# Designing a minibinder for a DUF2442 protein

The target, a DUF2442 domain-containing protein from Chitinophagaceae: MQFPKIISVEALQKYKLNLLFSDGTEGVYDVEDIAGKGVFKIWDVDENFFKVFINRESGAISWPGEIDIDTINAYCTIKKISPENCFQKQVKYAADQ

The starting binder, 86 residues long: ERVRLFVDPTRLRKNGGKVRYYVDVYIRFGERVLWFSFDFLDDDDARLREARRQIREYFRELGMDPEIINYFANQFLRRVIEPFED

Backbone model:
């Protein structure tokens, strides 16, 4: 069973993203906790935060300049579940192969 | 056990007058453990990008879903950009 795919992303304001997933999940994901840190400093330059897109090869939430974030933390935050719930199925699947 | 990422950036050494950060990475998922080490001089973004690439390749070779690959690569990055707040 594959993890739900991200369908669309839209920056609402710094640092909030509206996300839609293939299972119908939609919600706002706030990334203020990492804004201004390390490689994410680029979000504060010009309108870079708003240039967000989905990288079709990796499936990651991406920005120009090779900056991205994962969809698992985003999905789990919106669903109010622990990321470990997403991994237990994957760990069992890998063990069975 | 559950999935866990541990990054230890506390191994610091000088090399030719430059500060070298040494990072141990442990990733545990189920009964499998990935661990490797790398080093970088000062705040070298190129080395951090290379470490992320190696993490992605490891999970890709295991056949993990892209979302899982992205998760671990990003968890590594999050830990490294704040390695000295502790």
């Amino acid at each position: 069973m594959q993890f739900p795919k991200i369908i669309s992303v839209e920056a609402l304001q710094k640092y909030k993203l509206n996300l839609l997933f293939s299972d119908g999940t939609e919600g706002v994901y706030d990334v203020e906790d990492i804004a201004g840190k390390g490689v994410f400093k680029i979000w504060d330059v010009d309108e870079n935060f708003f240039k967000v897109f989905i990288n079709r090869e990796s499936g990651a939430i991406s920005w120009p300049g090779e900056i991205d974030i994962d969809t698992i933390n985003a999905y789990c935050t919106i669903k109010k579940i622990s990321p470990e719930n997403c991994f237990q199925k994957q760990v069992k699947y890998a063990a069975d192969q | 056990e559950r999935v866990r990422l541990f990054v230890d950036p506390t191994r610091l050494r000088k090399n030719g007058g430059k500060v070298r950060y040494y990072v141990d990475v442990y990733i545990r998922f189920g009964e499998r453990v990935l661990w490797f080490s790398f080093d970088f001089l000062d705040d070298d973004d190129a080395r951090l990008r290379e470490a992320r690439r190696q993490i992605r390749e490891y999970f890709r070779e295991l056949g993990m879903d892209p979302e899982i690959i992205n998760y671990f690569a990003n968890q590594f990055l999050r830990r490294v950009i704040e390695p000295f707040e502790d």

At the outset, the binder's second helix lies across a mixed site: oily target residues such as Ile34, Val39, Phe40, Ile72 and Phe87, alongside polar Asp33, Asp68, Asp70 and Asn73. All structures and binding changes here come from computer modelling, not from experiment.

Each step mutates the baseline, the best binder so far. Mutated residues are always the binder's, and the partners they touch are the target's.

## Step 1

Q: Asn74, in the second helix, hydrogen-bonds to target Asp70. Would I regret ordering Asn74 to Lys?

A: Probably: predicted binding is far worse, with no reliable pose. Lysine complements aspartate in charge, but may be too long for a spot that suits a short amide.

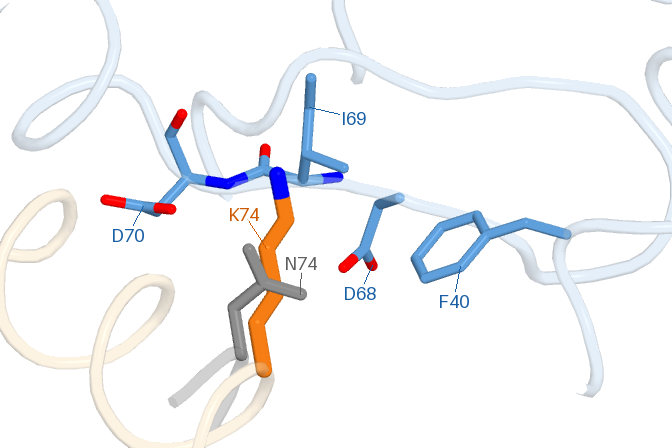
Asn74 to Lys, overlaid on the baseline pose near target Asp68, Ile69 and Asp70, with the old side chain gray, the new orange and the target blue. Throughout, dashed lines are the polar contacts of just the one model drawn; the text counts only contacts that most of the models share.

## Step 2

Q: The mutations are Arg2 to Gln, Glu67 to Tyr, Tyr71 to Ser and Glu82 to Asp. Arg2, Glu67 and Glu82 pair with target Glu84, Lys5 and Lys37 respectively, while Tyr71 rests against Ile72, Pro83 and Phe87. Is the variant predicted to bind more strongly?

A: No, it appears far weaker, and its placement is uncertain. Losing the large Tyr71 ring is a plausible cause, though the other mutations may contribute.

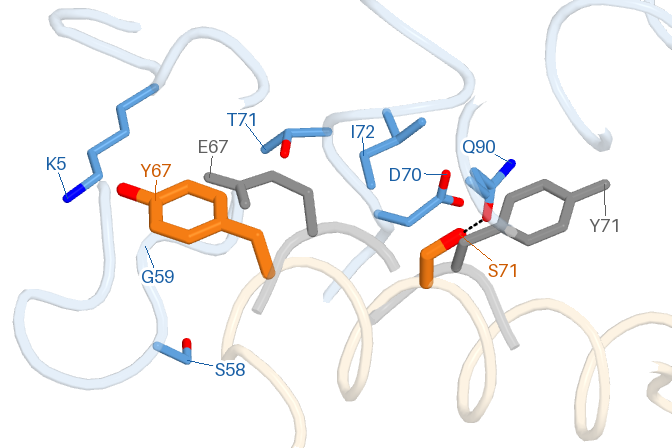
Tyr71 to Ser and Glu67 to Tyr, with target Lys5, Asp70 and Ile72.

## Step 3

Q: Arg28, in the second strand, has no lasting target contact. How does Arg28 to Ser change predicted binding?

A: It boosts it greatly, and this becomes the baseline. Ser28 makes no lasting contact either, but the pose shifts: binder Arg4 gains a salt bridge to target Asp96, and binder Val3 leaves target Phe87. The effect seems indirect, and the contacts do not establish its cause.

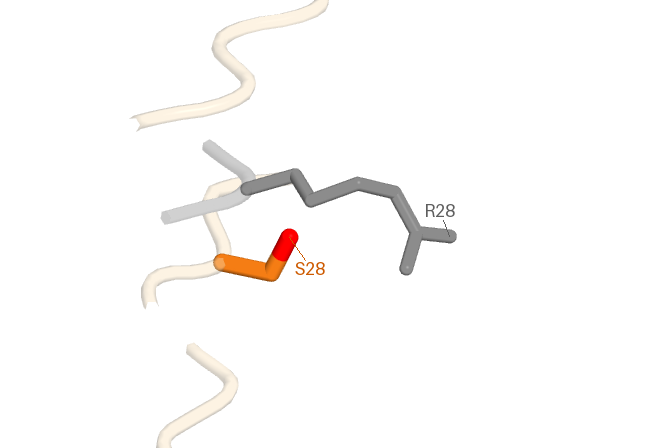
Arg28 to Ser, with the old binder overlaid on the new pose and no target residue close enough to draw.

## Step 4

Q: Phe6, in the first strand, leans on target Gln97. How would you characterise Phe6 to Arg?

A: Predicted binding is essentially unchanged, so the baseline stays. Arg6 forms a salt bridge with target Asp96, but binder Arg2 now sits near the like-charged target Lys92, perhaps offsetting it.

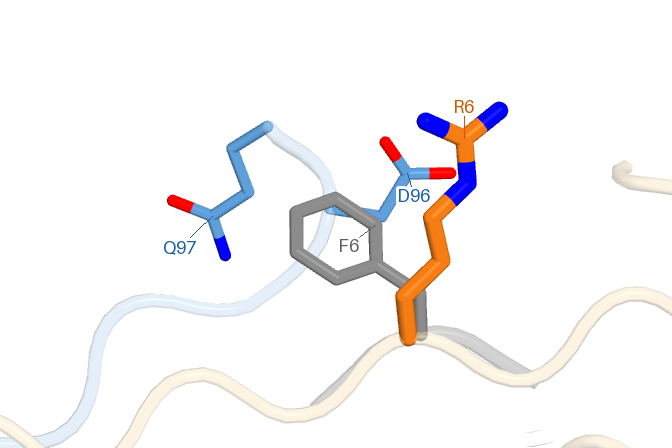
Phe6 to Arg, with target Asp96 and Gln97.

## Step 5

Q: Asp45 touches target Val39, Arg56 pairs with Asp68, Arg79 grazes the target's tail, and Ile81 sits against Ile34, Lys37 and Phe40. Would I regret Asp45 to Gly, Arg56 to His, Arg79 to Gly and Ile81 to Met?

A: Probably: predicted binding falls sharply. The pose shifts, and although Met81 keeps isoleucine's partners, the other three lose contact. The missing salt bridge may matter, and glycines may loosen both helices.

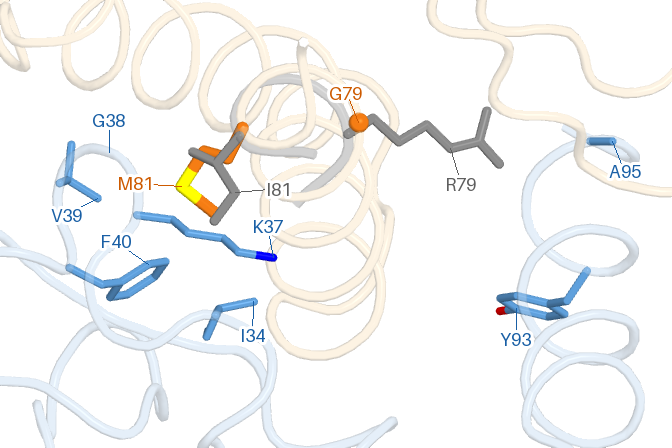
Ile81 to Met and Arg79 to Gly, with target Ile34, Lys37, Phe40 and Tyr93.

## Step 6

Q: Here the mutations are Phe6 to Tyr, Asn70 to Tyr, Tyr71 to Met and Arg79 to Ile. Phe6 and Arg79 meet the target's tail, Asn70 hydrogen-bonds to the backbone of target Ser58, and Tyr71 covers the patch around Ile72 and Phe87. Is stronger binding predicted?

A: No, it looks much weaker, with no dependable pose. A ring at 70 may crowd a polar spot, while methionine at 71 cannot reproduce tyrosine's flat face. Neither is tested alone.

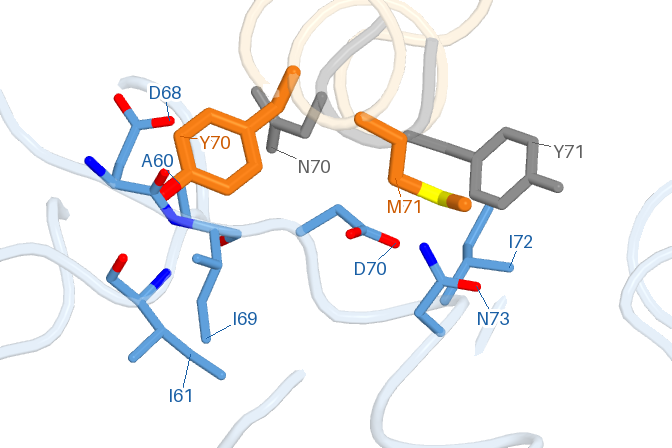
Tyr71 to Met and Asn70 to Tyr, overlaid on the baseline pose near target Ala60, Asp70 and Ile72.

## Step 7

Q: Leu5 brushes target Asp96 and Gln97, Phe29 touches Val91, Asp65 has no steady partner, and Phe72 lies against Tyr93. What do Leu5 to Thr, Phe29 to Tyr, Asp65 to Asn and Phe72 to Ser do to predicted binding?

A: They erode it badly, and the model cannot place the binder with confidence. Making hydrophobic positions more polar may weaken both the fold and its hold on the target's tail.

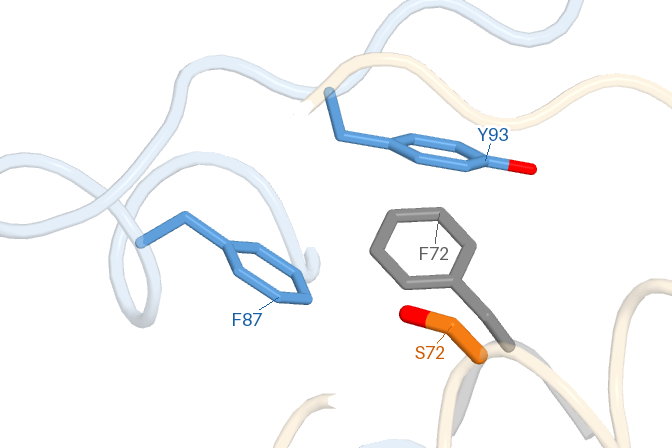
Phe72 to Ser, overlaid on the baseline pose beside target Phe87 and Tyr93.

## Step 8

Q: Leu5 and Phe6 meet target Gln97, Arg52 pairs with Asp68, and Phe84 touches Lys37 and Gly38. Characterise the outcome of Leu5 to Met, Phe6 to Arg, Arg52 to Gln and Phe84 to Leu.

A: Predicted binding improves, and all four enter the baseline. Met5 only skims target Gln97, the others have no steady partner, and binder Arg4 loses its bridge to target Asp96. These contacts do not explain the gain. Arg6 alone makes little difference in step 4, so the other mutations or the combination are likely responsible.

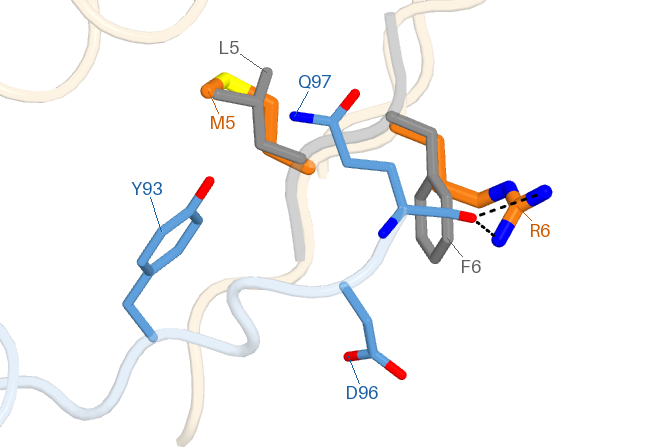
Leu5 to Met and Phe6 to Arg, with target Tyr93, Asp96 and Gln97.

## Step 9

Q: Asp42 grazes target Lys41, Asn70 bonds to Ser58, Leu77 rests on Val39 and Phe40, and Arg78 engages Tyr29, Asp33 and Ile34. Would I regret Asp42 to Arg, Asn70 to Leu, Leu77 to His and Arg78 to Lys?

A: Probably: binding is modelled as far worse, with no trustworthy pose. Leucine cannot make Asn70's side-chain hydrogen bond, histidine suits an oily patch poorly, and lysine lacks arginine's broad bonding head. Any of these could contribute.

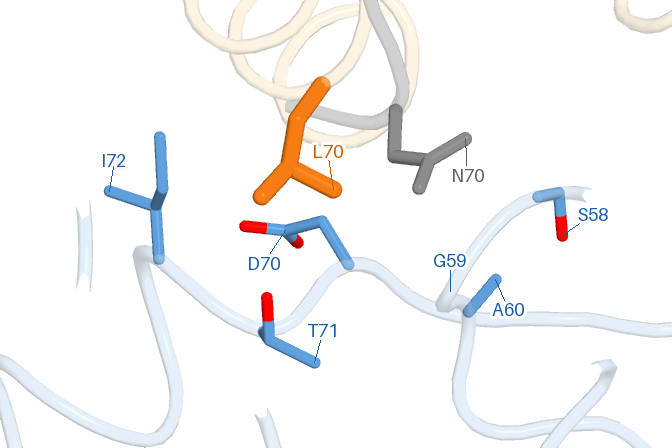
Asn70 to Leu, overlaid on the baseline pose near target Ser58, Ala60 and Asp70.

## Step 10

Q: Arg49 bonds to the backbone of target Glu66, Pro66 and Asn70 meet Ser58, and Arg79 touches Gln97. Are Arg49 to Ile, Pro66 to Tyr, Asn70 to Leu and Arg79 to Gly predicted to strengthen binding?

A: No, it appears far weaker. In a shifted pose, Ile49 touches target Gly38, Tyr66 bonds to Asp68, Leu70 lies along Asp68 to Asp70, and Gly79 loses contact. The new contacts seem a poor trade for the original seating, including Asn70's hydrogen bond.

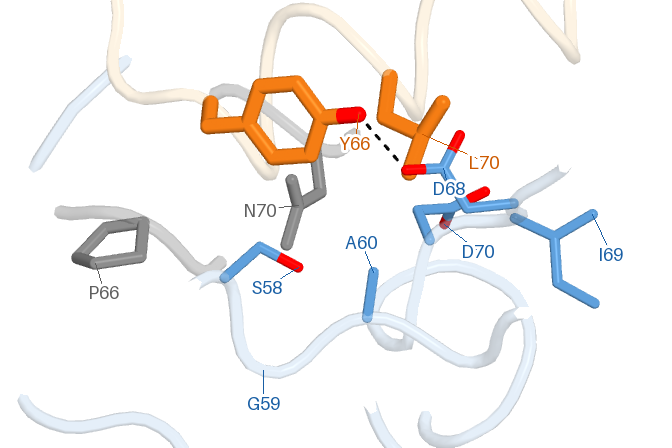
Asn70 to Leu and Pro66 to Tyr, with target Ser58, Asp68 and Asp70.

## Step 11

Q: Glu85, in the binder's terminal loop, has no regular partner. How does Glu85 to Asp affect predicted binding?

A: It leaves it about as is, and the baseline stands. Asp85 also stays off the target, so shortening this acid probably matters little.

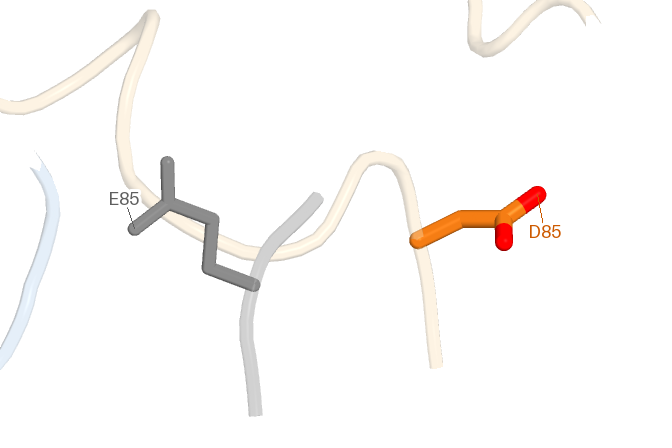
Glu85 to Asp, with the old binder overlaid on the new pose and no target residue within drawing range.

## Step 12

Q: Arg56 pairs with target Asp68, Asn70 bonds to Ser58, Gln75 bonds to Asn73, and Phe72 currently lacks a steady partner. Characterise Arg56 to Asn, Asn70 to Gln, Phe72 to Val and Gln75 to Trp.

A: Predicted binding is severely impaired, and no convincing pose emerges. The charge at 56 disappears, and longer or bulkier residues may upset the hydrogen bonds at 70 and 75.

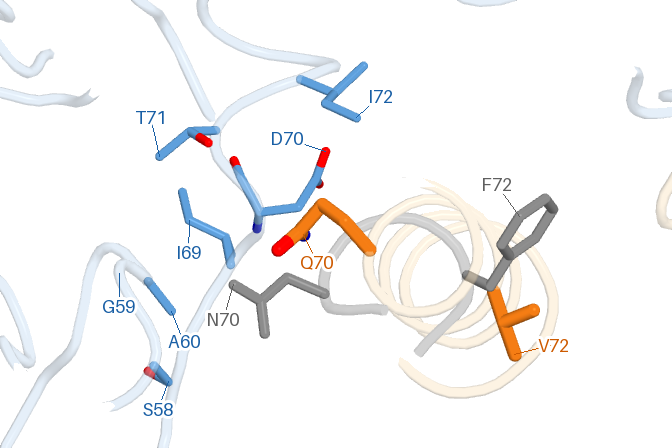
Asn70 to Gln and Phe72 to Val, overlaid on the baseline pose near target Ser58, Asp70 and Ile72.

## Step 13

Q: Glu1 and Met5 lightly touch target Lys92 and Gln97, Arg6 has no steady partner, and Arg78 holds Tyr29 and Asp33. Would I regret Glu1 to Asn, Met5 to Arg, Arg6 to Ser and Arg78 to Pro?

A: Probably: expected binding is much worse, and the pose is unresolved. Pro78 is the leading suspect, since it removes arginine's bonding groups and could kink the second helix.

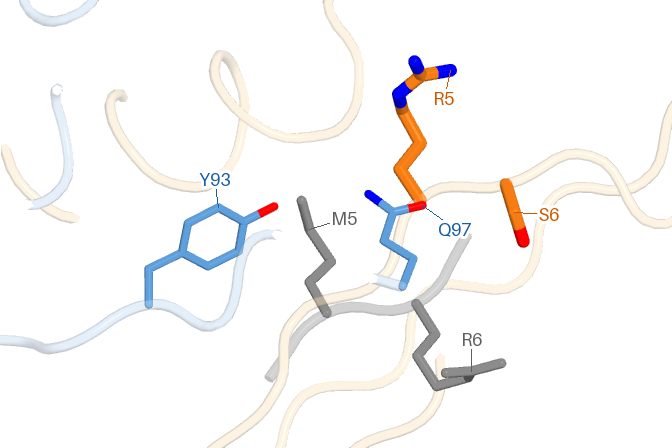
Met5 to Arg and Arg6 to Ser, overlaid on the baseline pose beside target Tyr93 and Gln97.

## Step 14

Q: Glu67, near the start of the second helix, touches target Phe3 and Ile72 and pairs with Lys5. Is Glu67 to Pro predicted to bind more strongly?

A: No, it appears comparable and is not adopted. Pro67 keeps the hydrophobic contacts without the salt bridge, suggesting that this bridge is dispensable. Helices often tolerate proline in their first turn.

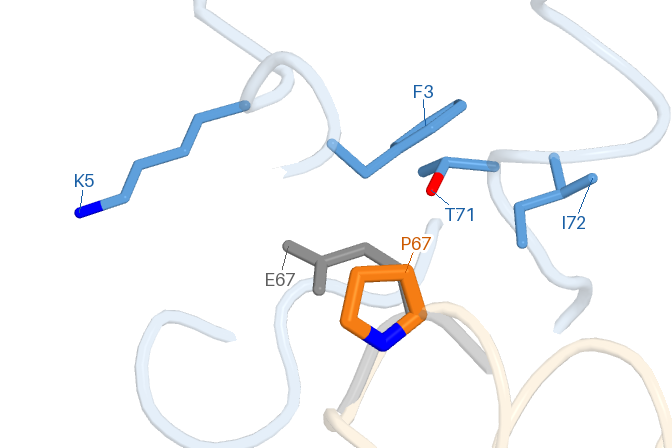
Glu67 to Pro, with target Phe3, Lys5 and Ile72.

## Step 15

Q: In the first helix, Asp45 touches target Val39, Arg49 bonds to Glu66's backbone and Arg56 pairs with Asp68; loop residue Asp65 grazes Gln90. How do Asp45 to Asn, Arg49 to Leu, Arg56 to Lys and Asp65 to Glu change predicted binding?

A: They boost it, giving a new baseline. Asn45 hydrogen-bonds to target Val39's backbone, Leu49 nestles against Val39 and Ile67, Lys56 keeps the salt bridge, and Glu65 has no steady partner. Binder Leu48 also reaches Val39. A better match to this hydrophobic patch is a likely reason, though no mutation is isolated.

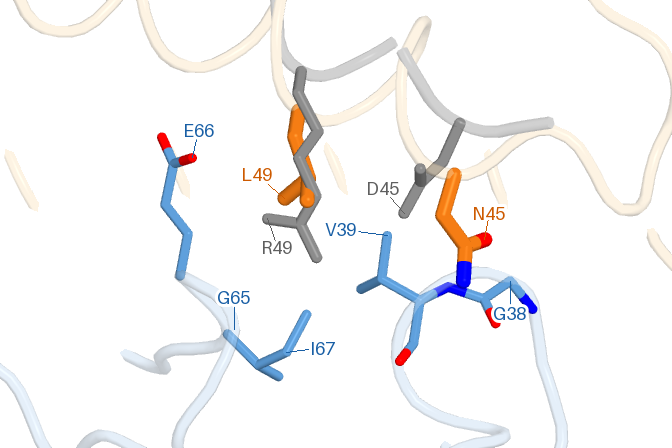
Arg49 to Leu and Asp45 to Asn, with target Val39, Glu66 and Ile67.

## Step 16

Q: Leu49 sits against target Val39 and Ile67. Characterise the outcome of Leu49 to Trp.

A: Predicted binding is impaired. Trp49 keeps both partners, but despite some new contacts elsewhere, binder Leu48, Phe72 and Arg6 lose target Val39, Val91 and Asp96 respectively. The larger ring may prevent close seating.

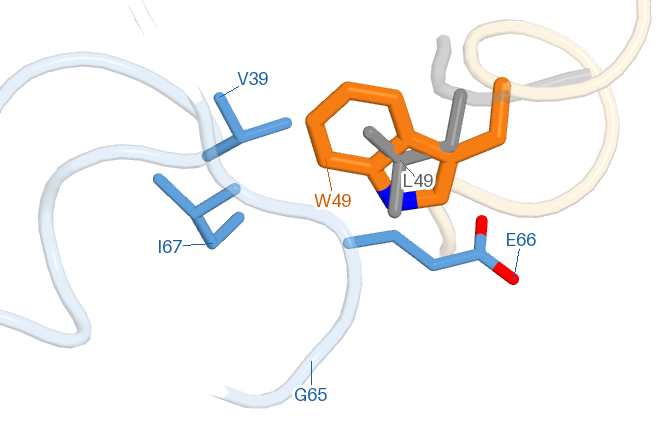
Leu49 to Trp, with target Val39 and Ile67.

## Step 17

Q: Glu67 meets target Phe3, Lys5 and Ile72, Asn70 bonds to Ser58, Phe72 touches Val91 and Tyr93, and Leu84 skims Lys37 and Gly38. Would I regret Glu67 to Pro, Asn70 to Asp, Phe72 to Tyr and Leu84 to Trp?

A: Probably: predicted binding gets worse. The pose shifts, and Trp84 lies against target Lys37, Gly38 and Lys41, but Tyr72 leaves its partners. Asp70 of the binder loses the Ser58 bond and approaches target Asp68, so repulsion may contribute. Pro67, harmless alone on an earlier baseline, is a less likely cause.

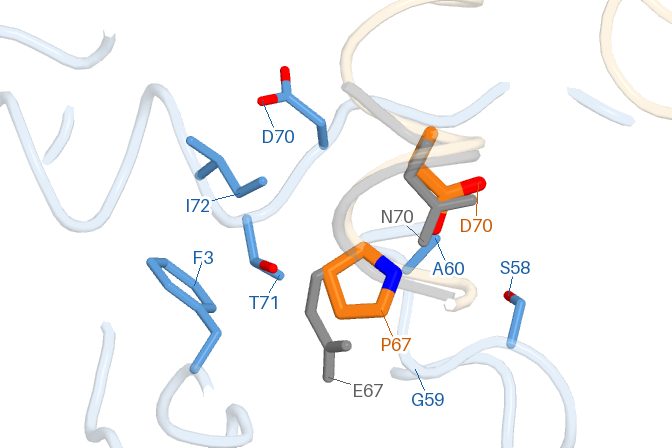
Glu67 to Pro and Asn70 to Asp, with target Phe3, Ser58, Asp70 and Ile72.

## What this target wants

The best design comes from step 15 and carries the mutations of steps 3, 8 and 15: ERVRMRVDPTRLRKNGGKVRYYVDVYISFGERVLWFSFDFLDDDNARLLEAQRQIKEYFRELGMEPEIINYFANQFLRRVIEPLED

Its modelled interface is confident, and its predicted binding is far better than the starting binder's.

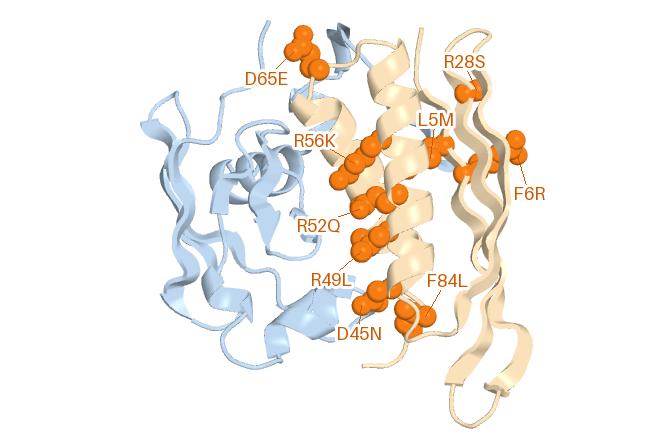
The final complex, with the target pale blue, the binder pale orange and side chains that differ from the start as orange spheres.

The predictions favor an intact second helix as the binder's core contact. It offers a short amide at 70 for target Ser58's backbone and another at 74 beside target Asp70. Aromatic Tyr71 covers target Ile72 and Phe87, while Phe72 meets Val91 and Tyr93. Gln75 bonds to target Asn73, Arg78 engages Tyr29 and Asp33, and hydrophobic Leu77 and Ile81 cover Phe40. Of these, only position 74 is tested alone, so the other preferences are tentative.

On the first helix, the predictions favor a neutral amide at 45 and a medium-sized hydrophobic residue at 49, both against target Val39, plus a positive charge at 56 for target Asp68. The binder's first strand pairs with the backbone of the target's tail. Away from the interface, serine is strongly preferred to arginine at 28.

The predictions argue against lysine at 74 and tryptophan at 49. With less certainty, they also discourage replacing Asn70 or Tyr71, and putting glycine or proline within the body of either helix.